# Side chain by side chain: a minibinder against an archaeal enzyme

The target was geranylgeranylglyceryl phosphate synthase from Methanospirillum hungatei JF-1, and the binder was an 84-residue miniprotein.

Target sequence: MHTKWKTWAHVTKLDPDKHLTEDEIAEIATSGTDALILSGTLNITKDNMSQLRDQVKEYGLPLVVEPAGPESVIFHGIDLLYVASVMNTSDARWIVGKHRDWAMNPDIVWEKVIPEAYIVLNPNSAVGRVTGADCGISAEEVAAYASIADHYFKFPIVYIEYSGMYGNPDIVKRAGEAIDHAVLYYGGGIDSAEKAAEMAKYADTIVVGNAVYEKGVKTLLETVQAVQ

Starting binder: DSFISDQDIADFIRDMMALLVELGLSADGRAIMPLLQALQAELEAGVPPGEREALEDRLVATLERVMAEKDRYDDAHGRPNKHH

Predicted starting complex, target first:
């Protein structure tokens, strides 16, 4: 797993607080998606994170946990832990402060931790509101945040986060042009093959989440096919 | 999604409400505080799976009401322009 995650084109985000049938999990796990990201905001605990891990573990896909906070971090039975820092905020809590509190715990498996430089662009999202992210910044400003994240901070991931909204492909393109080493992730509103193909032109990895629950596994399959 | 939790959302609502109280709430705005207190108690206690959807809906609805109160205040007093 050490660097194989850098080659993933398509990853599927599953919410520990949302129900999937055994058949749906099997279809997702055999869809051709490169990895599963276990991630959510509401009511996410070690218990429901572990339950979802156990439901999907037998399919042999790479497993990533993207926790809501320290209370939902698990290391056993997963390959990577993605932990977000928001770049486009003036509130240091969301850059490093909550992370400091987490690091006071002695049981972090640092070799599994991959930090994500989040650029949050949906002003109507919970993350945009709670973190005070400056979601109205220009493509040039997004590119500057991406460049600082990559060249100065050395984040391995720059993540353009639109939450449930389909974003502006030119912003994603400009962010990609500004970085050299980081893997560029895009997440938000990919609910069709056309949208998946469009963002895949500019992002290294696209993240499909809500469409699984809102439109079903057939839609997920179409997004996988579109980037192969 | 991003290193934020439902408790972080509840804390944000509480902090925004404290600010809006200082600035002068409408009657609708003042009704939010009991709802927030009930919500925070439920988050602390945990909820059965069948009640999770209702708790999530209430958290989101409360966030929306707080932001609407902030927007009403800003419209009445002019918003700072950060992007001009």
């Amino acid at each position: 797993m050490h660097t194989k995650w850098k080659t993933w084109a398509h990853v599927t985000k599953l919410d520990p607080d949302k129900h999937l049938t055994e058949d749906e999990i099997a279809e997702i796990a055999t869809s051709g998606t490169d990895a599963l990201i276990l991630s959510g905001t509401l009511n996410i605990t070690k218990d429901n994170m572990s339950q979802l891990r156990d439901q999907v573990k037998e399919y042999g896909l790479p497993l990533v946990v993207e926790p809501a906070g320290p209370e939902s971090v698990i290391f056993h039975g997963i390959d990577l832990l993605y932990v977000a820092s928001v770049m486009n905020t003036s509130d240091a809590r969301w850059i490093v402060g909550k992370h400091r509190d987490w690091a006071m715990n002695p049981d972090i498996v640092w070799e599994k931790v991959i930090p994500e430089a989040y650029i949050v662009l949906n002003p109507n999202s919970a993350v945009g509101r709670v973190t005070g992210a400056d979601c109205g910044i220009s493509a040039e400003e997004v590119a500057a945040y991406a460049s600082i994240a990559d060249h100065y901070f050395k984040f391995p991931i720059v993540y353009i986060e639109y939450s449930g909204m389909y974003g502006n492909p030119d912003i994603v393109k400009r962010a990609g042009e500004a970085i050299d080493h980081a893997v560029l992730y895009y997440g938000g509103g990919i609910d069709s093959a056309e949208k998946a193909a469009e963002m895949a032109k500019y992002a290294d990895t696209i993240v499909v989440g809500n469409a699984v629950y809102e439109k079903g596994v057939k839609t997920l399959l179409e997004t996988v096919q579109a980037v192969q | 999604d991003s290193f934020i939790s439902d408790q972080d959302i509840a804390d944000f609502i509480r902090d925004m409400m404290a600010l809006l109280v200082e600035l002068g709430l409408s009657a609708d705005g003042r009704a939010i505080m009991p709802l927030l207190q009930a919500l925070q108690a439920e988050l602390e206690a945990g909820v059965p799976p069948g009640e999770r959807e209702a708790l999530e809906d209430r958290l989101v609805a409360t966030l929306e009401r707080v932001m609407a109160e902030k927007d009403r205040y800003d419209d009445a007093h002019g918003r700072p322009n950060k992007h001009h």

The site combined nonpolar target residues, including W94, A126, V127 and V130, with the T41–N43 loop and charged residues such as K13, D17, K98 and R129. The binder met it with its N-terminal loop and helices 1 and 3.

All structures and outcomes here were computed, with a prediction of the interface judging each variant in place of an assay. Each was built on and compared with the current lead, initially the starting binder.

## 1. D1S + I4L

Binder D1 formed a salt bridge with target K13, while I4 lay against target T41, W94, A126, V127 and V130. According to the prediction, this variant bound far worse than the current lead. It could not be placed reliably. This pose may have depended on the salt bridge, though neither substitution was isolated.

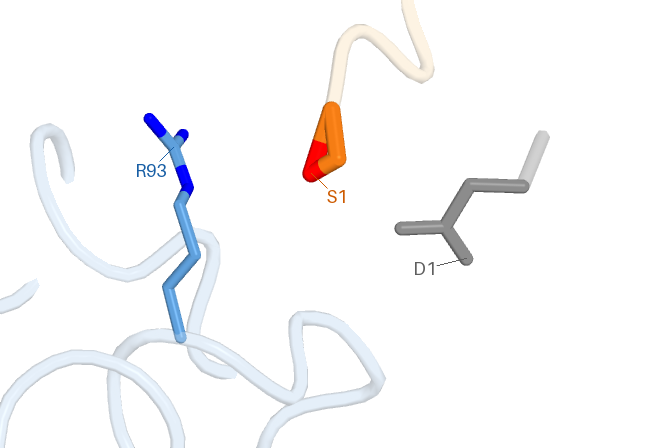
D1S near target R93, with the old binder laid onto the new pose (old side chain gray, new one orange, target residues blue). Dashes in these pictures mark polar contacts in a single prediction; only those that persist from model to model count as bonds in the text.

## 2. I4N + F12W

Binder I4 occupied the nonpolar patch, and F12, in helix 1, touched target R129 and V130. The variant was predicted to bind far more weakly. No convincing pose emerged, perhaps because a polar amide suited the patch poorly or tryptophan was too large.

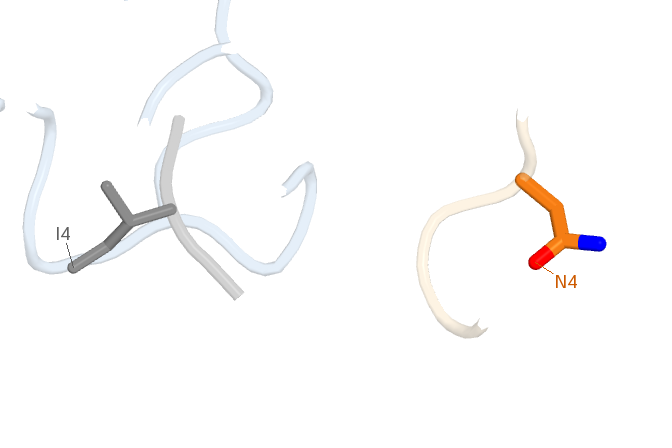
I4N, with the old binder overlaid on the new pose and no target residue close enough to draw.

## 3. E53D + L63H

In binder helix 3, E53 had no lasting contact, and L63 rested on target A126 and R129. The pair greatly helped computed binding and became the current lead.

The pose shifted: D53 formed a salt bridge with target K18, and H63 hydrogen-bonded to target R129. Binder F3 gained target A84, V86 and W94, while D1 lost its salt bridge. Polar partners for the basic residues and a reseated F3 may both have helped, but neither substitution could take sole credit.

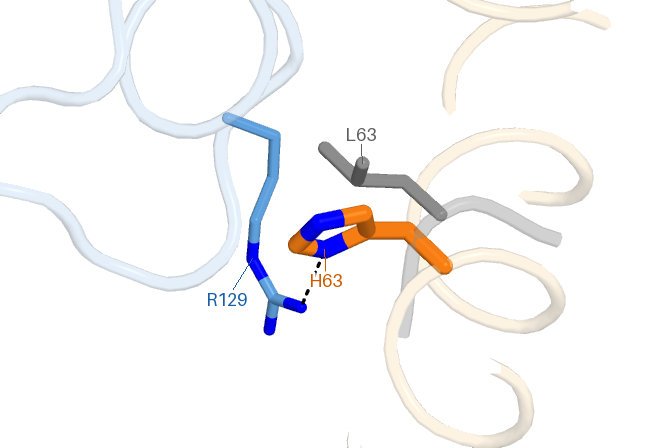
L63H beside target R129, with the old binder overlaid on the new pose.

## 4. I4N + H63D

Binder I4 still covered the nonpolar patch, and H63 bonded to target R129. Following these substitutions, modelled binding was sharply reduced, and no dependable pose remained. Aspartate could in principle pair with arginine, so suspicion fell on I4N, shared with variant 2.

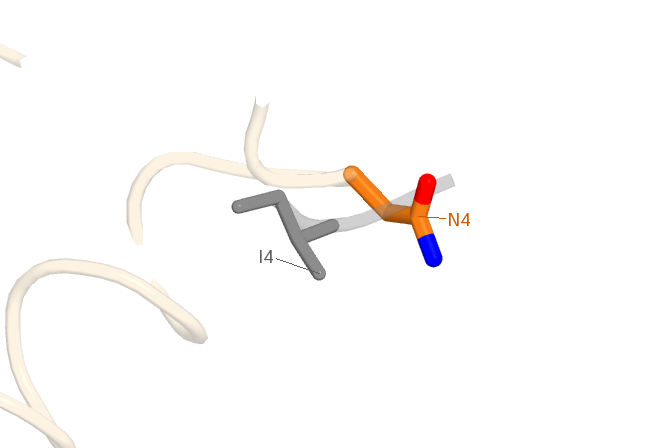
I4N, with the old binder superimposed on the new pose and no target residue within drawing range.

## 5. G50N + V60L

In binder helix 3, G50 had no regular partner, while V60 touched target N124, S125 and R129. The prediction marked this as probably a neutral change, and it was not kept. L60 met the same residues, suggesting room for a slightly larger aliphatic group; N50 stayed free.

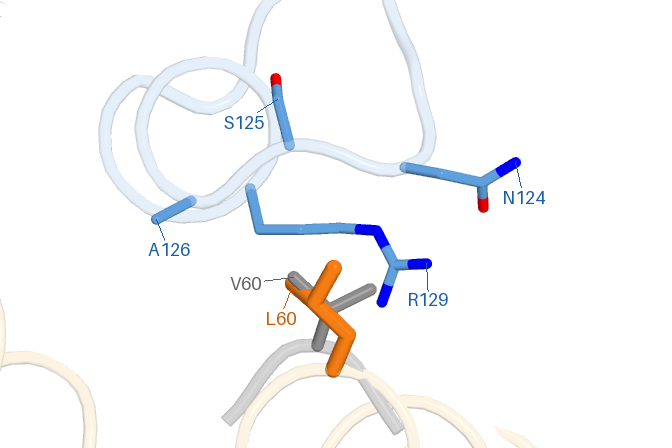
V60L with target N124, S125, A126 and R129.

## 6. S5Y + F12E

Binder S5, in the N-terminal loop, sat against target A68, and F12 against target R129 and V130. Predicted affinity fell far below the current lead's. Without a trustworthy pose the cause was uncertain: tyrosine may have crowded the loop, or glutamate may have sacrificed nonpolar packing.

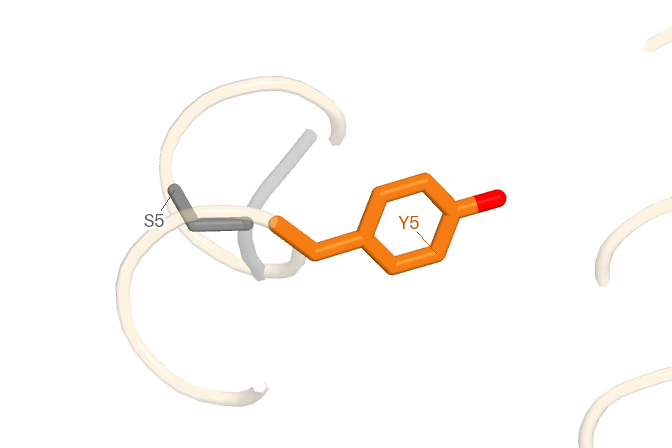
S5Y, with the old binder laid onto the new pose and no target residue near enough to show.

## 7. F3Y + E51R

Binder F3 nestled among target A84, V86, W94, Y118, V127 and T131; E51, in helix 3, had no stable contact. According to the prediction, the variant bound about as well as the current lead, which stayed. Y3 kept most of that packing and hydrogen-bonded to the target A84 backbone, suggesting that the pocket accepted either ring. R51 found no partner.

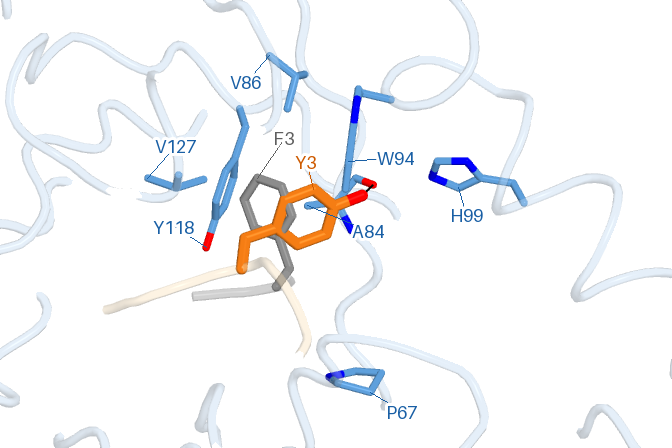
F3Y among target P67, A84, V86, W94, H99, Y118 and V127.

## 8. F3V + G46N

Binder F3 filled that pocket, while loop residue G46 grazed target N43. This binder was expected to bind more weakly. N46 leaned on target N43, but V3 reached only target A84, Y118 and V127. Valine probably left the pocket underfilled.

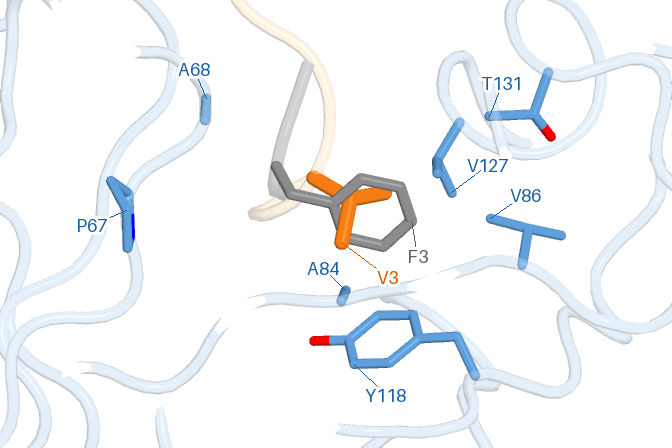
F3V among target P67, A68, A84, V86, Y118, V127 and T131.

## 9. D1Y + P48L

Binder D1 lay near the like-charged target E161, and loop residue P48 made no persistent contact. The pair hurt computed binding. L48 stayed free, while Y1 settled on target Y118, V127 and E161. Binder F3 lost target V86, Y118 and V127, so the rings may have competed for one surface.

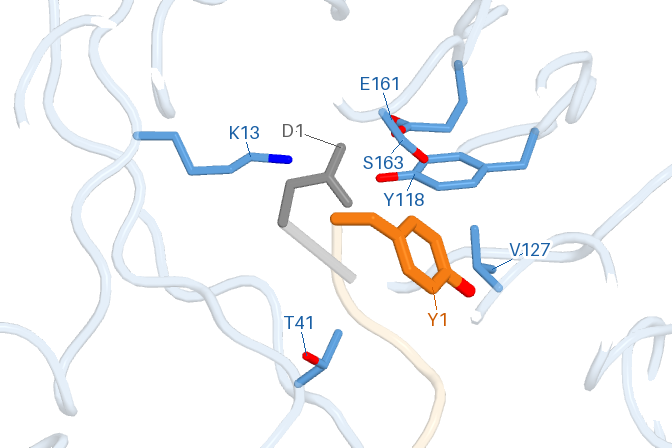
D1Y with target K13, T41, Y118, V127, E161 and S163.

## 10. S5N + G46L

Binder S5 touched target A68, and G46 brushed target N43. With these substitutions, predicted binding was greatly reduced, and the binder's placement became uncertain. Together with variant 6, this hinted at limited room at position 5, though leucine might also have strained the other loop.

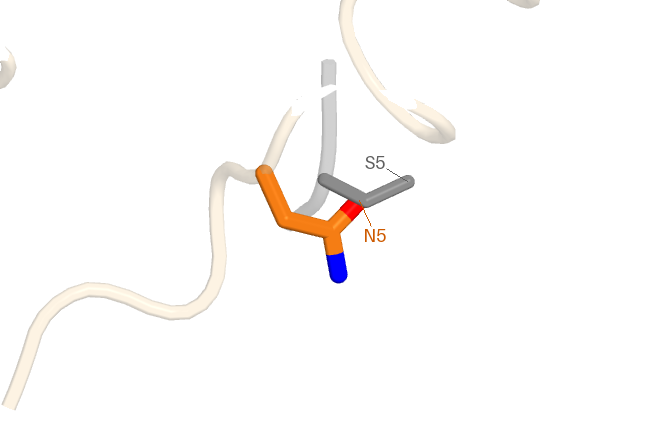
S5N, with the old binder overlaid on the new pose and no target residue close enough to appear.

## 11. D6S + E51R

Binder D6, beginning helix 1, touched target L42 and hydrogen-bonded to the target N43 backbone; E51 remained unengaged. The prediction indicated a better binder, which became the current lead.

S6 kept the bond to target N43 and added a backbone-to-backbone bond with target T41, to which binder I4 also gained a hydrogen bond. An uncharged residue may have sat better against this loop. R51 had no steady partner, although its charge could have contributed.

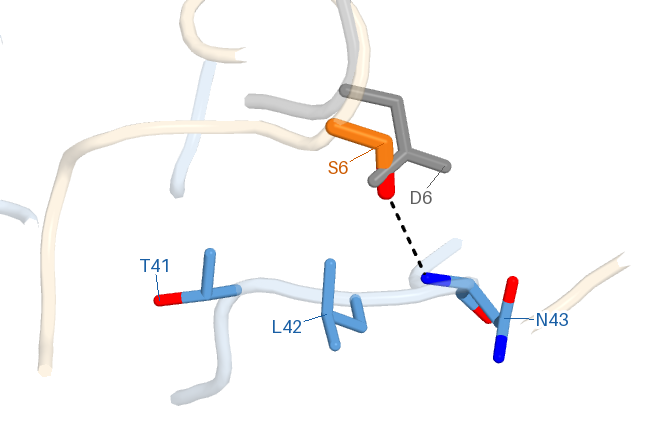
D6S beside target T41, L42 and N43.

## 12. D8W + I9F

In binder helix 1, D8 touched target W94 and formed a salt bridge with target K98; I9 skimmed target T41, L42 and V130. Computed affinity dropped steeply, and no reliable pose was found. Loss of the salt bridge and added bulk were both plausible causes.

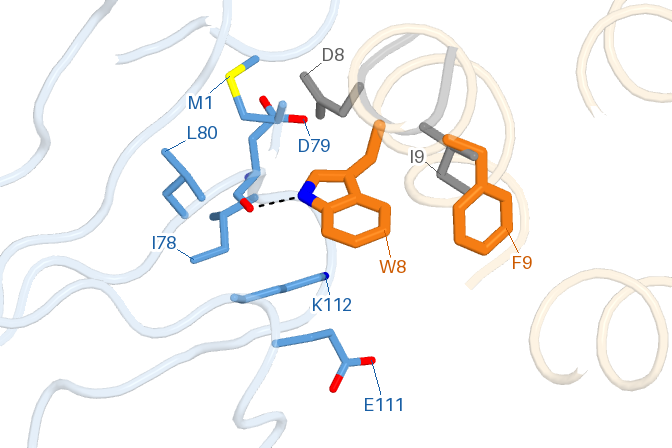
D8W + I9F near target M1, I78, D79, L80, E111 and K112, with the old binder laid onto the new pose.

## 13. F12W + E56F

Binder F12 contacted target R129 and V130. E56, in helix 3, touched target S125 and A126, hydrogen-bonding to the latter's backbone. According to the prediction, this variant bound worse than the current lead. W12 kept the same partners, and F56 lay on target L42 and A126. Either large ring may have fitted awkwardly, but the contacts did not settle which.

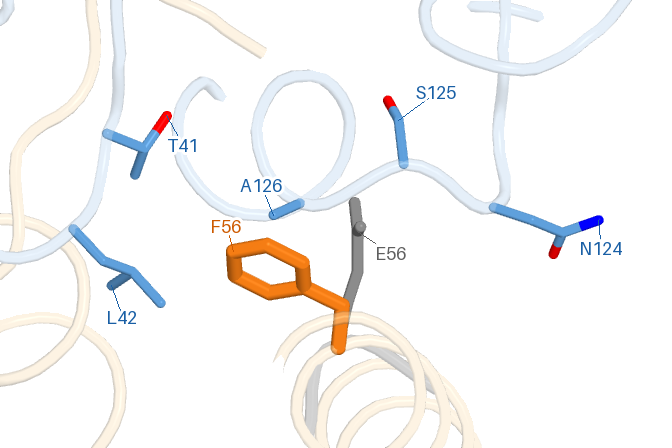
E56F with target T41, L42, N124, S125 and A126.

## 14. I4L + R52Y

Binder I4 sat on the nonpolar patch, while R52, in helix 3, formed salt bridges with target D15 and D17 near the positive K18. The variant was predicted to bind about as strongly and was not adopted. L4 preserved the packing, and Y52 hydrogen-bonded to target D17 and touched K18 and L42. Relief of repulsion may have offset the lost salt bridges.

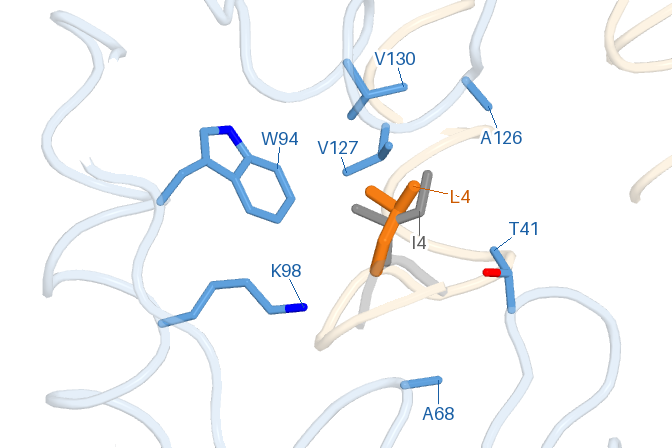
I4L among target T41, A68, W94, K98, A126, V127 and V130.

## 15. D1S + E56L

Binder D1 hydrogen-bonded to target S163, and E56 to the target A126 backbone. The pair neither helped nor hurt modelled binding, so the current lead stood. S1 bonded to target T41, E161 and S163, and L56 rested on target L42 and A126. Unlike in variant 1, D1 had no salt bridge to lose, which may explain the tolerance.

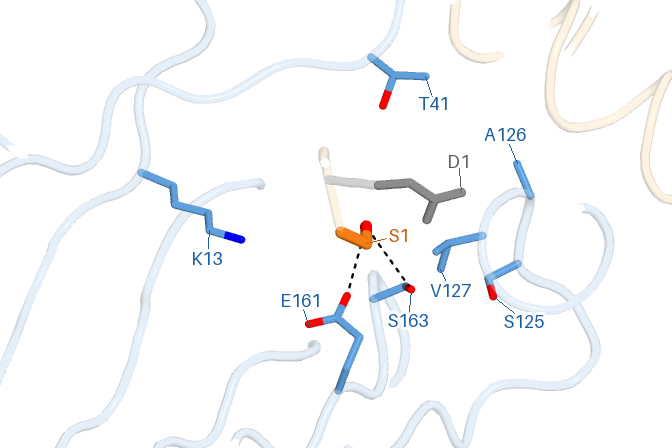
D1S with target K13, T41, S125, A126, V127, E161 and S163.

## 16. S6Q + R52H

Binder S6 bonded to target T41 and N43, and R52 paired with target D15 and D17 beside K18. Following these substitutions, predicted binding was slightly enhanced, and the variant became the current lead.

Q6 kept those hydrogen bonds and added contact with target L42. H52 hydrogen-bonded to target D17 and lay against K18 and L42. Extra packing and less repulsion may have narrowly outweighed the lost salt bridges.

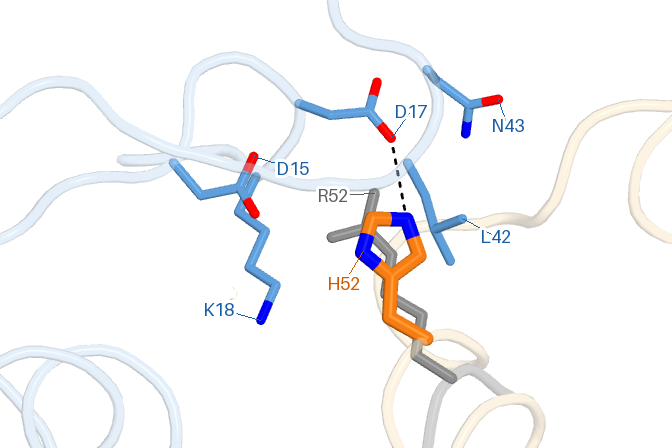
R52H with target D15, D17, K18, L42 and N43.

## 17. H52N + E64D

In binder helix 3, H52 touched target D17, K18 and L42, and E64 formed a salt bridge with target R129. The prediction pointed to a worse binder. D64 retained the bridge, whereas N52 bonded to target D15 and kept L42 but lost D17 and K18. The smaller side chain at 52 probably covered this surface less well.

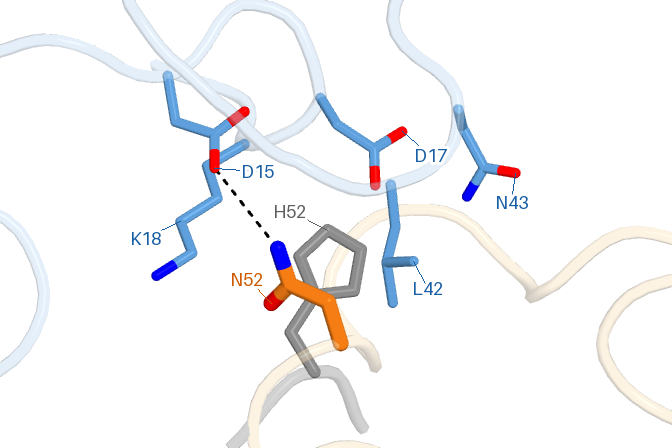
H52N with target D15, D17, K18, L42 and N43.

## 18. D1S + D28E

Binder D1 made a backbone hydrogen bond to target T41 and lay near target E161; D28, in helix 2, had no consistent contact. Predicted affinity was retained, and the current lead was unchanged. S1 made only glancing contacts and E28 no steady ones, suggesting that neither position mattered much here.

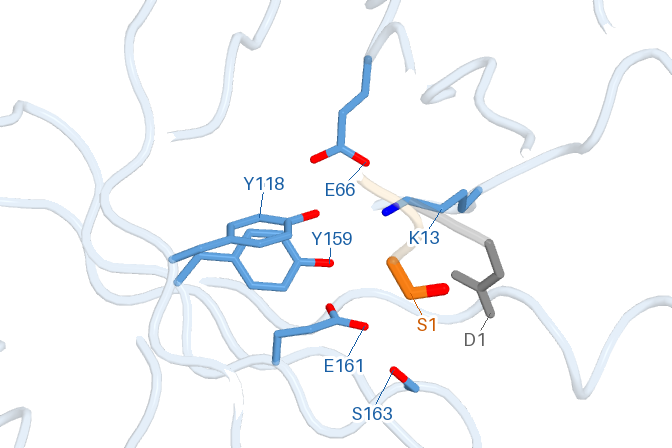
D1S near target K13, E66, Y118, Y159, E161 and S163, with the old binder overlaid on the new pose.

## What the predictions favor

Variant 16 was the best overall. It differed from the start by D6Q + E51R + R52H + E53D + L63H and was predicted to bind far better, with a confidently modelled interface.

Final binder: DSFISQQDIADFIRDMMALLVELGLSADGRAIMPLLQALQAELEAGVPPGRHDALEDRLVATHERVMAEKDRYDDAHGRPNKHH

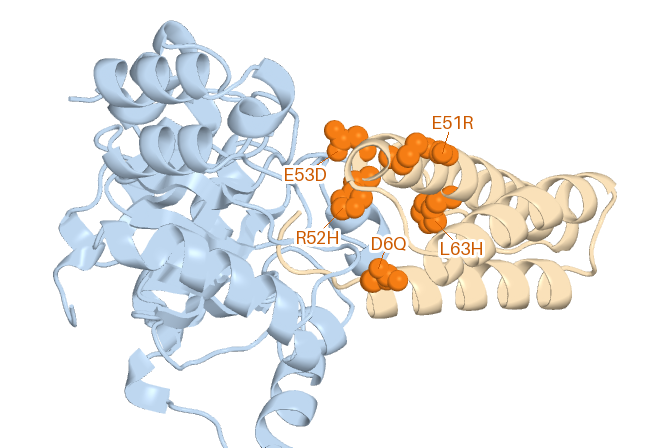
The final complex, with the target pale blue, the binder pale orange and side chains that differ from the start as orange spheres.

Because substitutions came in pairs, preferences at single positions remain inferences. In the binder's N-terminal loop, the predictions favored phenylalanine or tyrosine at 3, in the pocket around target A84, V86 and Y118. They also favored isoleucine or leucine at 4 and the small serine at 5. Helix 1 did best with an uncharged polar residue at 6 against target T41–N43, aspartate at 8 for target K98, and phenylalanine at 12.

In binder helix 3, they favored a side chain at 52 that could hydrogen-bond to target D17 while covering K18 and L42, as histidine did. Target R129 was best met by an aliphatic residue at 60, histidine at 63 and glutamate at 64. Binder D53 arrived with the largest predicted gain, but its salt bridge did not persist in the final complex.

The predictions disfavored variants with a polar residue at binder position 4, a small one at 3 or 52, a larger one at 5, an acid at 12 or 63, or added aromatic bulk at 1, 8, 9, 12 or 56.